A binding site built mostly from loops poses an awkward chemical problem. Its exposed nonpolar groups need to be covered, while its charges and backbone amides need partners to replace the water they give up. Here the site lay on a bacterial protein annotated as containing a putative restriction endonuclease domain, and the binder was a nanobody. Every structure was computed, and every change in binding was a prediction rather than a measurement.

Target sequence: MGERAIVSAQDPIRLGPHSEPQPDVALLRPRPDFYASAHPGPEDVLLIVEVAETSADYDRTVKIPLYARHGIPEAWLVDLAEERVEIYRQPGPEGYREIHIARRGDMVSPALVPGLAVAIEEILG

Starting nanobody: QVQLQESGGGLVQAGGSLRLSCAASAADFRLYAMGWYRQAPGKERAAAAAAYADGTTVAADSVKGRFTISRDNAKNTVYLQMNSLKPEDTAVYYCAAARLFSSTGPYWGQGTQVTVSS

Co-folded model of the target and the binder:
């Protein structure tokens, strides 16, 4: 069974001294300090999910590369207008090296939480 | 405002057990992450175990398998069962509570002394 995950909604993640984005959803590692003294950093993040109705271009060109540069292991961009989920894996300084498109009818698990199977149909509504 | 009161500390021989309790004054206790930190003489305060609001628990590697955290939302209380105690576990144990990612808190108890004799 994969790692248990703590769900965070629209809460800050400290990527650096000048960057603390608030992703729509984040899955975080459980820590014995329960994040009492500091926001999560990149090492704590298992998955970031961004949901876009009209902001997909901004998310794709600004947020996703930001997460990749800081080593966020996996990001999902839920593009409601195009009815698809873009799954980004393998982060690097120039972006994610692995990109998959998932649509209604697909089941996807985050790479670091394989016990969590998500139906794309349910995400898209 | 959350107030926390620890109890159950004391002197115990190595190999023994203690159970710490932390009573919380919070109307929305079930929404808080709760946990225990400890501070040994001459050391910085360190996390020992946490019980998240969703029921997830986690213990620091140094105490994993020996300490078990649990919570009773009906009694607004979190517990730390400490087994197979070692002299290295000697510390002041602090209960702590936080709403995850909130700008208010964390809240801390006054601490309870645990002393493990060899």
């Amino acid at each position: 069974m994969g790692e248990r995950a703590i769900v965070s909604a629209q809460d800050p993640i400290r990527l650096g001294p000048h960057s603390e984005p608030q992703p729509d959803v984040a899955l975080l590692r459980p820590r014995p300090d329960f994040y009492a003294s500091a926001h999560p950093g990149p090492e704590d993040v298992l998955l970031i999910v961004e949901v876009a109705e009209t902001s997909a271009d901004y998310d794709r060109t600004v947020k996703i590369p930001l997460y990749a540069r800081h080593g966020i292991p996996e990001a999902w961009l839920v593009d409601l207008a195009e009815e698809r989920v873009e799954i980004y894996r393998q982060p690097g300084p120039e972006g994610y090296r692995e990109i998959h498109i998932a649509r209604r009818g697909d089941m996807v698990s985050p790479a670091l939480v394989p016990g969590l199977a998500v139906a794309i149909e349910e995400i898209l509504g | 405002q959350v107030q926390l009161q620890e109890s159950g500390g004391g002197l115990v021989q190595a190999g023994g057990s203690l159970r710490l309790s932390c009573a919380a004054s919070a109307a929305d206790f079930r929404l808080y992450a709760m946990g225990w930190y400890r501070q040994a003489p001459g050391k910085e305060r360190a996390a020992a175990a946490a019980a998240y609001a969703d029921g997830t628990t986690v213990a620091a590697d140094s105490v994993k398998g020996r300490f078990t955290i649990s919570r009773d939302n009906a009694k607004n209380t979190v517990y730390l069962q400490m087994n197979s105690l070692k002299p290295e576990d000697t510390a002041v144990y602090y209960c702590a509570a936080a709403r995850l990612f909130s700008s208010t808190g964390p809240y801390w108890g006054q601490g309870t002394q645990v002393t493990v004799s060899s």

Residues were numbered sequentially along each chain, without an antibody numbering scheme. In each round, substitutions were made in the template, meaning the best design up to that point.

## Round 1: A98I and F101K

Both substitutions fell in the binder's CDR3, where Ala98 touched target Phe34, and Phe101 lay against target Ser8, Asp11, Leu28, Tyr35 and Pro40. The variant was predicted to perform far worse than the template. It could not be placed reliably on the target. Either a branched side chain beside Phe34 or a charge in place of a ring could have been responsible.

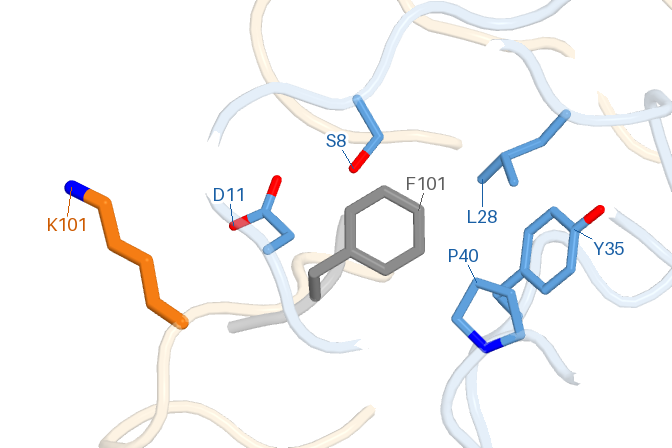
F101K overlaid on the template's pose near target Ser8, Asp11, Leu28, Tyr35 and Pro40, with the old side chain gray, the new one orange and target residues blue. These views use one predicted model apiece and draw its polar contacts as dashes; the text follows the consensus of the predictions, so the two can differ.

## Round 2: Y52Q and T56S

In CDR2, Tyr52 contacted target Ile6, Pro30 and Phe34 and hydrogen-bonded to the Arg31 backbone. Its neighbor Thr56 touched target Ile6 and Pro30 and hydrogen-bonded to Arg4. The predicted consequence was greatly weakened binding. No credible complex emerged, perhaps because losing both a ring and a methyl group left this nonpolar patch poorly covered.

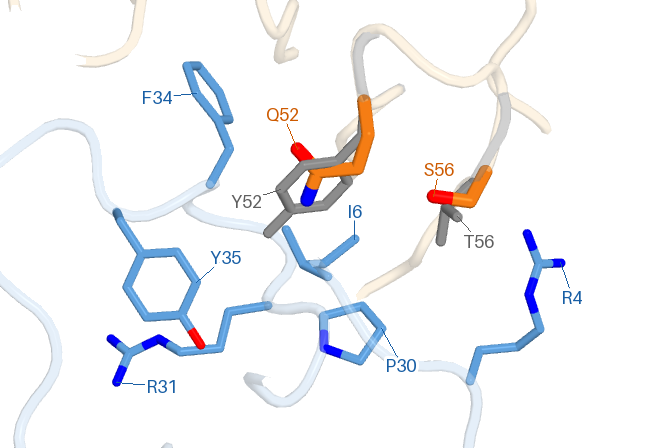
Y52Q and T56S overlaid on the template's pose near target Arg4, Ile6, Pro30, Arg31 and Phe34.

## Round 3: V58N

Val58 of CDR2 rested on the target's Pro30, Arg31 and Pro32. Computed scoring placed V58N far below the template, with no dependable binding geometry. Proline rings offer hydrocarbon surface and no backbone NH, so they probably suited valine better than a polar amide.

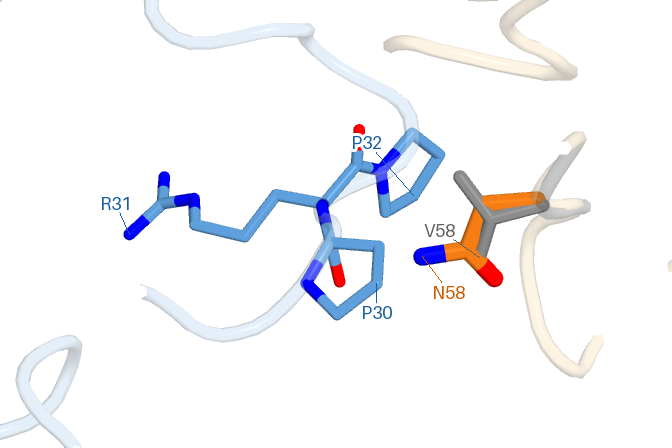
V58N overlaid on the template's pose near target Pro30, Arg31 and Pro32.

## Round 4: R30S

The binder's Arg30, in CDR1, had no persistent contact with the target. For R30S, the model expected binding to hold about level. Serine made no lasting contact either, which suggested a position outside the interface. The template kept its arginine.

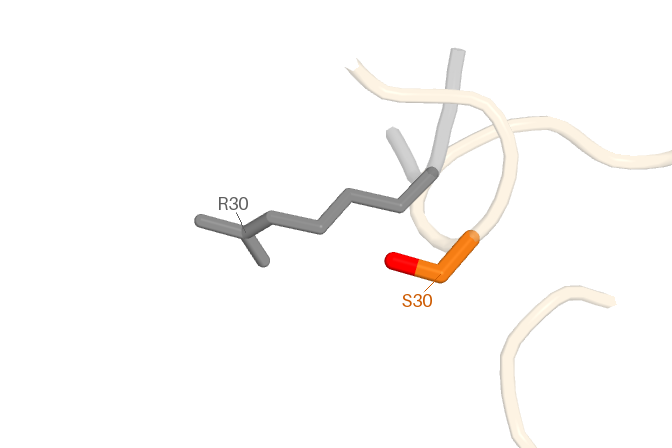
R30S, with no target residue close enough to be drawn.

## Round 5: A97L

Ala97 in CDR3 only grazed target Phe34. Put simply, A97L was predicted to make the binder stick less tightly. Leucine gained no further hold on Phe34, and the hydrogen bond from binder Thr56 to target Arg4 disappeared. The extra bulk may have shifted the nanobody's own loops.

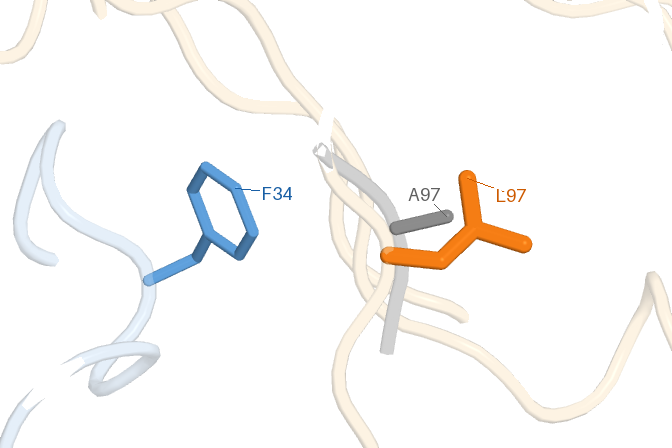
A97L near target Phe34.

## Round 6: V58E

This substitution put an acid in place of binder Val58, which lay along target Pro30, Arg31 and Pro32. The V58E variant was predicted to perform far worse than the template, and its position on the target was uncertain. Having an arginine nearby evidently was not enough. As with asparagine, the likely cost was a polar group pressed against proline rings.

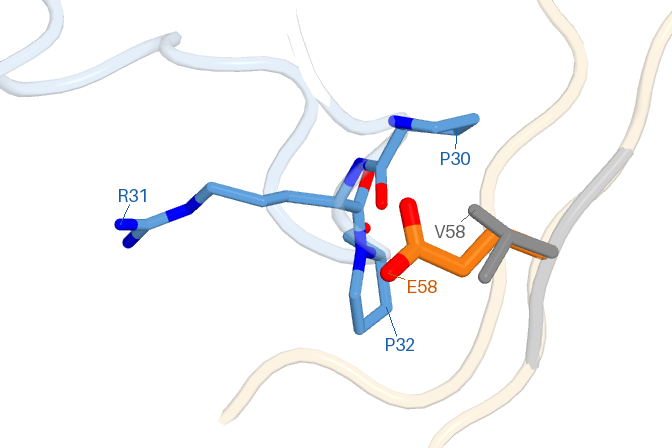
V58E overlaid on the template's pose near target Pro30, Arg31 and Pro32.

## Round 7: A96K

Ala96, at the base of CDR3, set its methyl group against target Phe34. The modelled consequence of A96K was sharply weakened binding, and no trustworthy complex was found. Several binder residues surrounded Phe34, so a long, charged side chain here probably lacked both room and access to water.

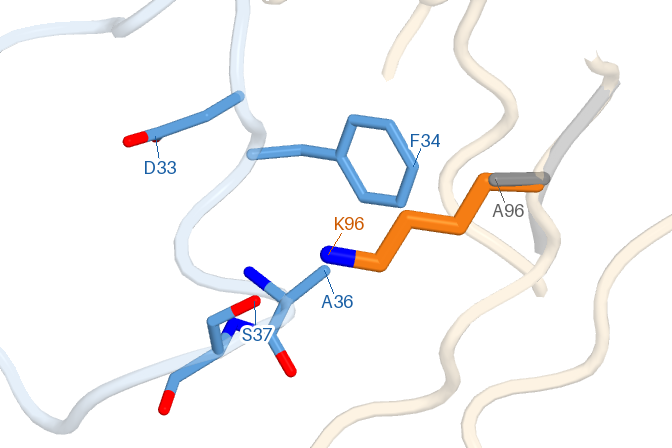
A96K overlaid on the template's pose near target Asp33, Phe34, Ala36 and Ser37.

## Round 8: T56D

The binder's Thr56 combined a hydrogen bond to target Arg4 with contacts to Ile6 and Pro30. The prediction placed T56D far below the template, without a settled pose. Aspartate could in principle pair with Arg4, but bringing its charge against the nonpolar Ile6 and Pro30 may have cost more than that pairing offered.

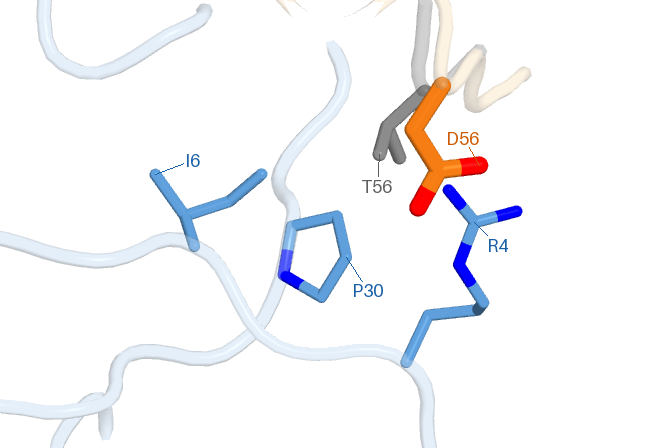
T56D overlaid on the template's pose near target Arg4, Ile6 and Pro30.

## Round 9: F101Q and S103G

In CDR3, Phe101 covered target Ser8, Asp11, Leu28, Tyr35 and Pro40, while Ser103 had no stable contact. For this pair, the model expected binding to rise, and the variant became the template.

Gln101 merely brushed target Ala9 and Asp11, and Gly103 made no lasting contact. The gains lay elsewhere. Framework Tyr37 now reached target Ala36 and hydrogen-bonded to Ser37, and binder Leu100 occupied much of the surface that Phe101 had left. Removing the ring and adding a flexible glycine may have let CDR3 settle differently, though neither substitution could be credited alone.

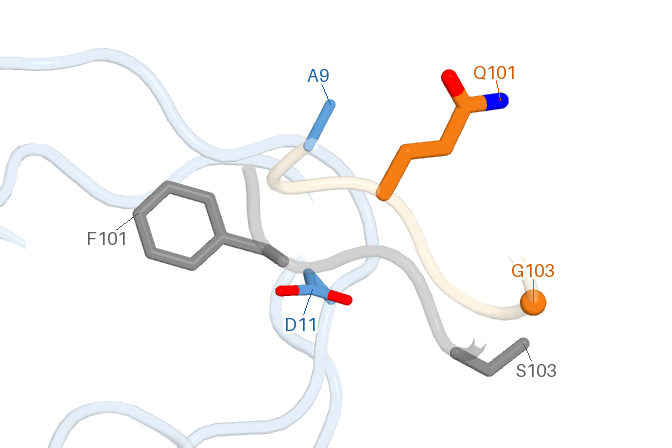
F101Q and S103G near target Ala9 and Asp11, with the earlier binder overlaid on the variant's pose.

## Round 10: A59T and L100G

Ala59 in CDR2 lightly touched target Pro32. Leu100 in CDR3 lay against target Ser8, Leu28 and Tyr35 and formed a backbone-to-backbone hydrogen bond with Ala9. Together, the substitutions were predicted to make the binder stick less tightly.

Thr59 stayed marginal, and Gly100 only skimmed target Asp11. Binder Tyr37 also lost its packing against Ser37, and Thr56 its hydrogen bond to Arg4. Removing the leucine seemed the likelier cause, although it was not tested separately.

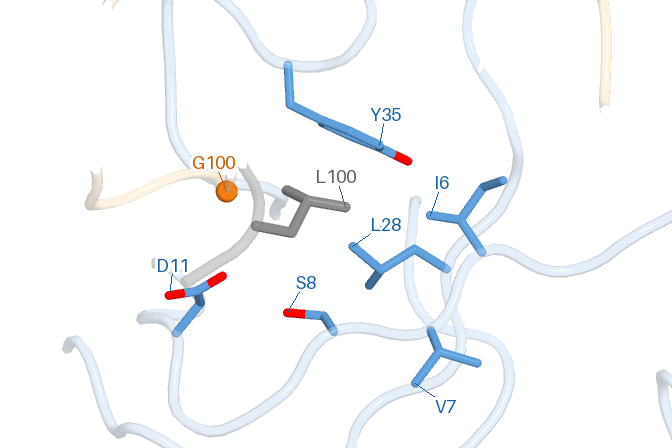
L100G near target Ser8, Asp11, Leu28 and Tyr35.

## Round 11: D54W

Asp54 of CDR2 sat at the rim of the interface, just reaching target Arg4, Ala5 and Ile6. The D54W variant was predicted to perform far worse than the template and had no convincing pose. Such faint contacts did not explain the loss, though aspartate often stabilizes tight turns and may have shaped this loop.

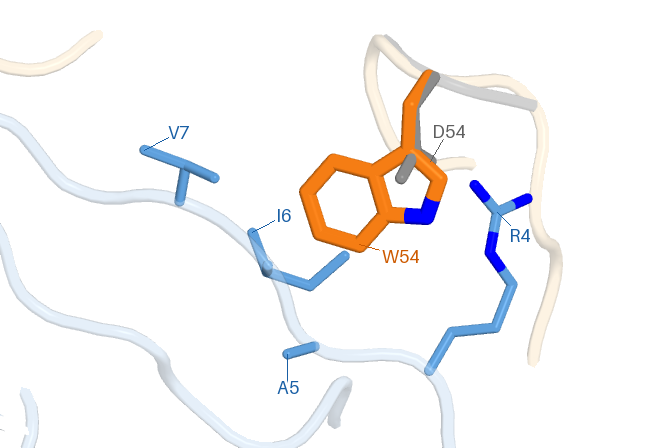
D54W overlaid on the template's pose near target Arg4, Ala5, Ile6 and Val7.

## Round 12: A59V

The binder's Ala59 made only glancing contact with target Pro32. The predicted consequence of A59V was strengthened binding, and it joined F101Q and S103G in the template. Valine touched Pro32 just as lightly, so the contacts did not account for the gain. Its preference for extended backbone may have steadied the strand carrying Val58.

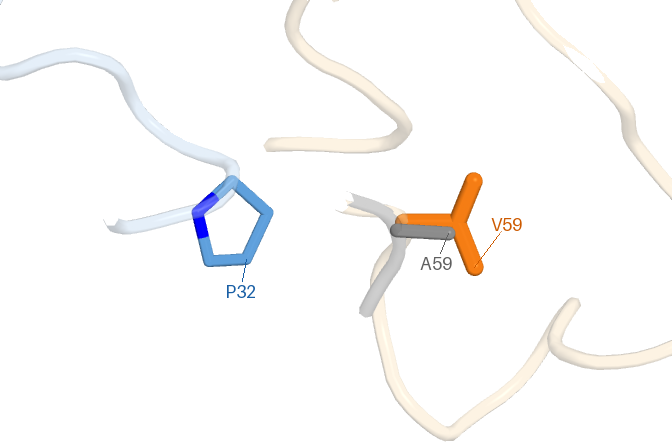
A59V near target Pro32.

## Round 13: D54I

In this template, binder Asp54 lay just within reach of target Ala5 and Ile6. Computed scoring put D54I far below the template, and the complex could not be modelled reliably. Two differently shaped hydrophobic residues had now fared alike here, consistent with a role for aspartate in shaping the loop or keeping it solvated.

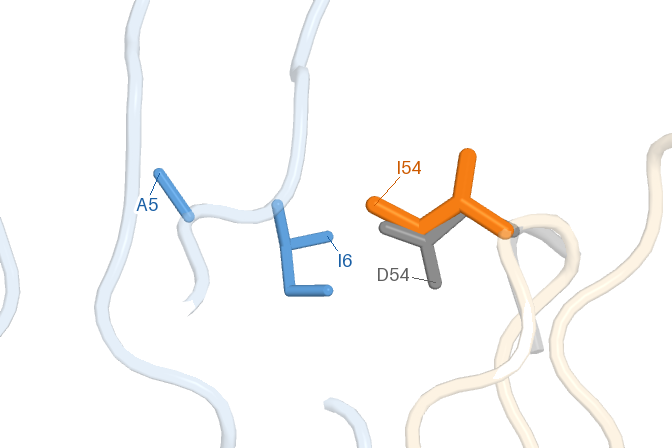
D54I overlaid on the template's pose near target Ala5 and Ile6.

## Round 14: Y52V and A98F

Binder Tyr52 still spanned target Ile6, Pro30 and Phe34 and bonded to the Arg31 backbone, while binder Ala98 touched target Phe34 and Ala36. For this pair, the model expected binding to fall steeply, and it found no secure placement. A gap left in CDR2, a rigid ring crowding CDR3, or both could have been responsible.

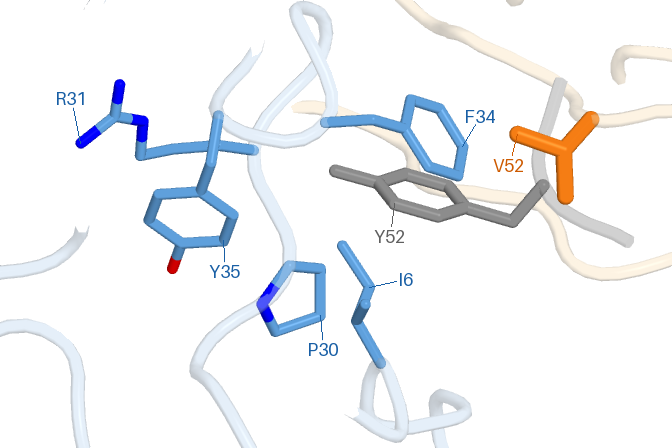
Y52V near target Ile6, Pro30, Arg31, Phe34 and Tyr35.

## Round 15: A98K

Ala98 of CDR3 nestled against target Phe34 and Ala36. Put simply, A98K was predicted to make the binder stick more tightly, and it was carried into the template.

Lys98 kept both contacts and added a salt bridge to target Asp11. The backbone of binder Gly103 also gained a hydrogen bond to Asp11, and Tyr37 gained one to the Ser37 backbone, while Ser102 lost contact with target Gln10. Lysine probably suited this position because its flexible hydrocarbon stem could lie along Phe34 while its charged tip reached the acid. Isoleucine and phenylalanine could offer no such pairing.

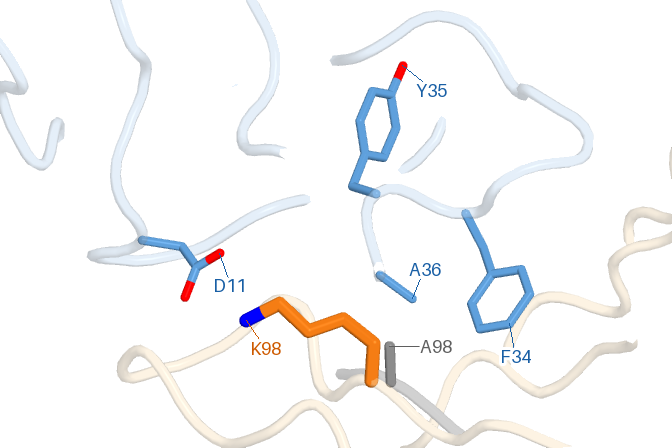
A98K near target Asp11, Phe34, Tyr35 and Ala36.

## Round 16: Y52V

This time the only residue replaced was binder Tyr52, with its contacts to target Ile6, Pro30 and Phe34 and its bond to the Arg31 backbone. The Y52V variant was predicted to perform far worse than the template, with no well-defined complex. Valine was nonpolar, but presumably too short to span the patch, and it had no hydroxyl. This substitution might therefore have sufficed to explain round 14.

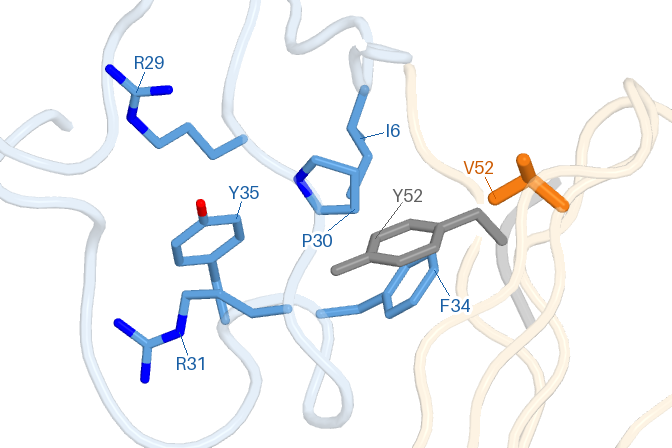
Y52V near target Ile6, Arg29, Pro30, Arg31, Phe34 and Tyr35.

## Round 17: Y52N

A small amide replaced the same binder tyrosine, which bridged target Ile6, Pro30, Phe34 and the Arg31 backbone. The computed consequence was severely weakened binding, again without a reliable pose. Asparagine could form hydrogen bonds but lacked tyrosine's reach and broad face. Together with the valine and glutamine variants, this suggested that neither nonpolar character nor hydrogen bonding was sufficient alone.

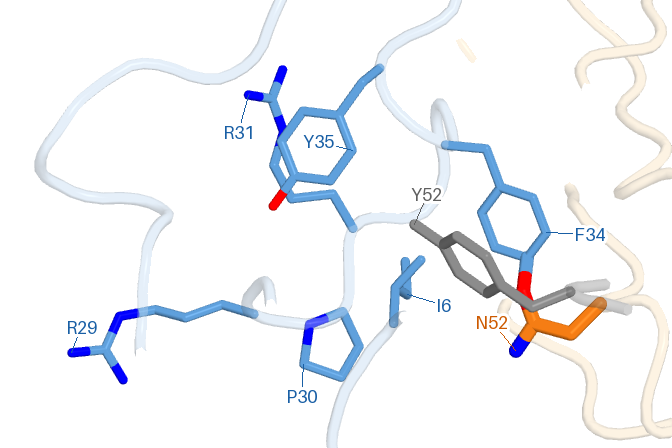
Y52N near target Ile6, Arg29, Pro30, Arg31, Phe34 and Tyr35.

## Round 18: A33V and G35A

In CDR1, Ala33 sat against target Phe34, and Gly35 came just within range of it. The prediction ranked this pair far below the template and gave no believable complex. Both substitutions added bulk beside Phe34 and may have filled the space its ring needed, but their effects could not be separated.

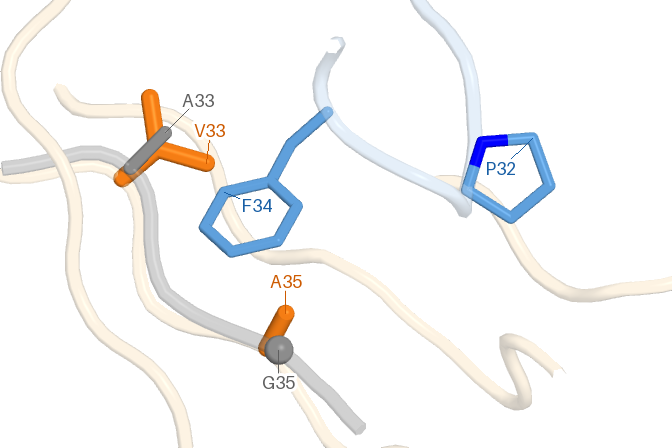
A33V and G35A near target Pro32 and Phe34.

## What the predictions favored

The best design was the template from round 15, carrying A59V, A98K, F101Q and S103G. It was predicted to bind far better than the starting nanobody, and its interface was modelled with confidence.

Final nanobody: QVQLQESGGGLVQAGGSLRLSCAASAADFRLYAMGWYRQAPGKERAAAAAAYADGTTVVADSVKGRFTISRDNAKNTVYLQMNSLKPEDTAVYYCAAKRLQSGTGPYWGQGTQVTVSS

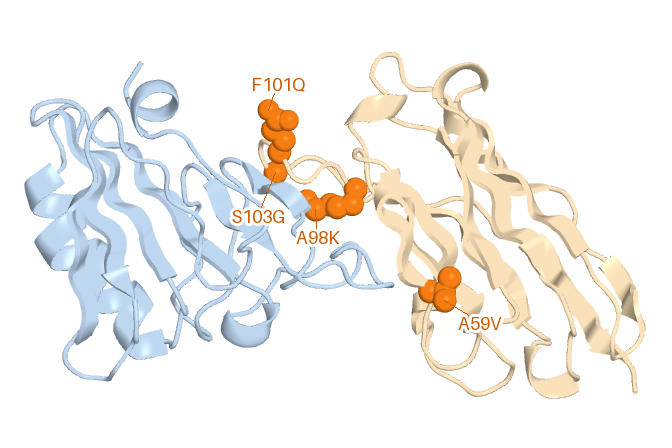
The whole final complex, with the target pale blue, the binder pale orange and the side chains that differ from the start as orange spheres.

The modelled interface centered on target Phe34, enclosed by binder Ala33, Ala50, Tyr52, Ala96 and the stem of Lys98. The predictions favored leaving room for that ring, with small residues at binder positions 33, 35 and 96. The neighboring target patch of Ile6, Pro30 and Pro32 was best served by tyrosine at 52, threonine at 56 and valine at 58.

Polar contacts lay around this core. Framework Tyr37 hydrogen-bonded to target Asp33 and Ser37, lysine at 98 paired with Asp11, and the CDR3 backbone bonded to Ala9 and Asp11. The predictions also favored leucine at 100 against target Ser8 and Tyr35, glutamine at 101 together with glycine at 103, and, for less clear reasons, valine at 59.

The changes to avoid were shortening Tyr52, placing polar groups at 58 or an acid at 56, enlarging 96 or 97, and replacing Asp54 with a hydrophobic residue. Added charge was predicted to help where a flexible side chain could reach its partner while preserving the nonpolar contacts beneath it.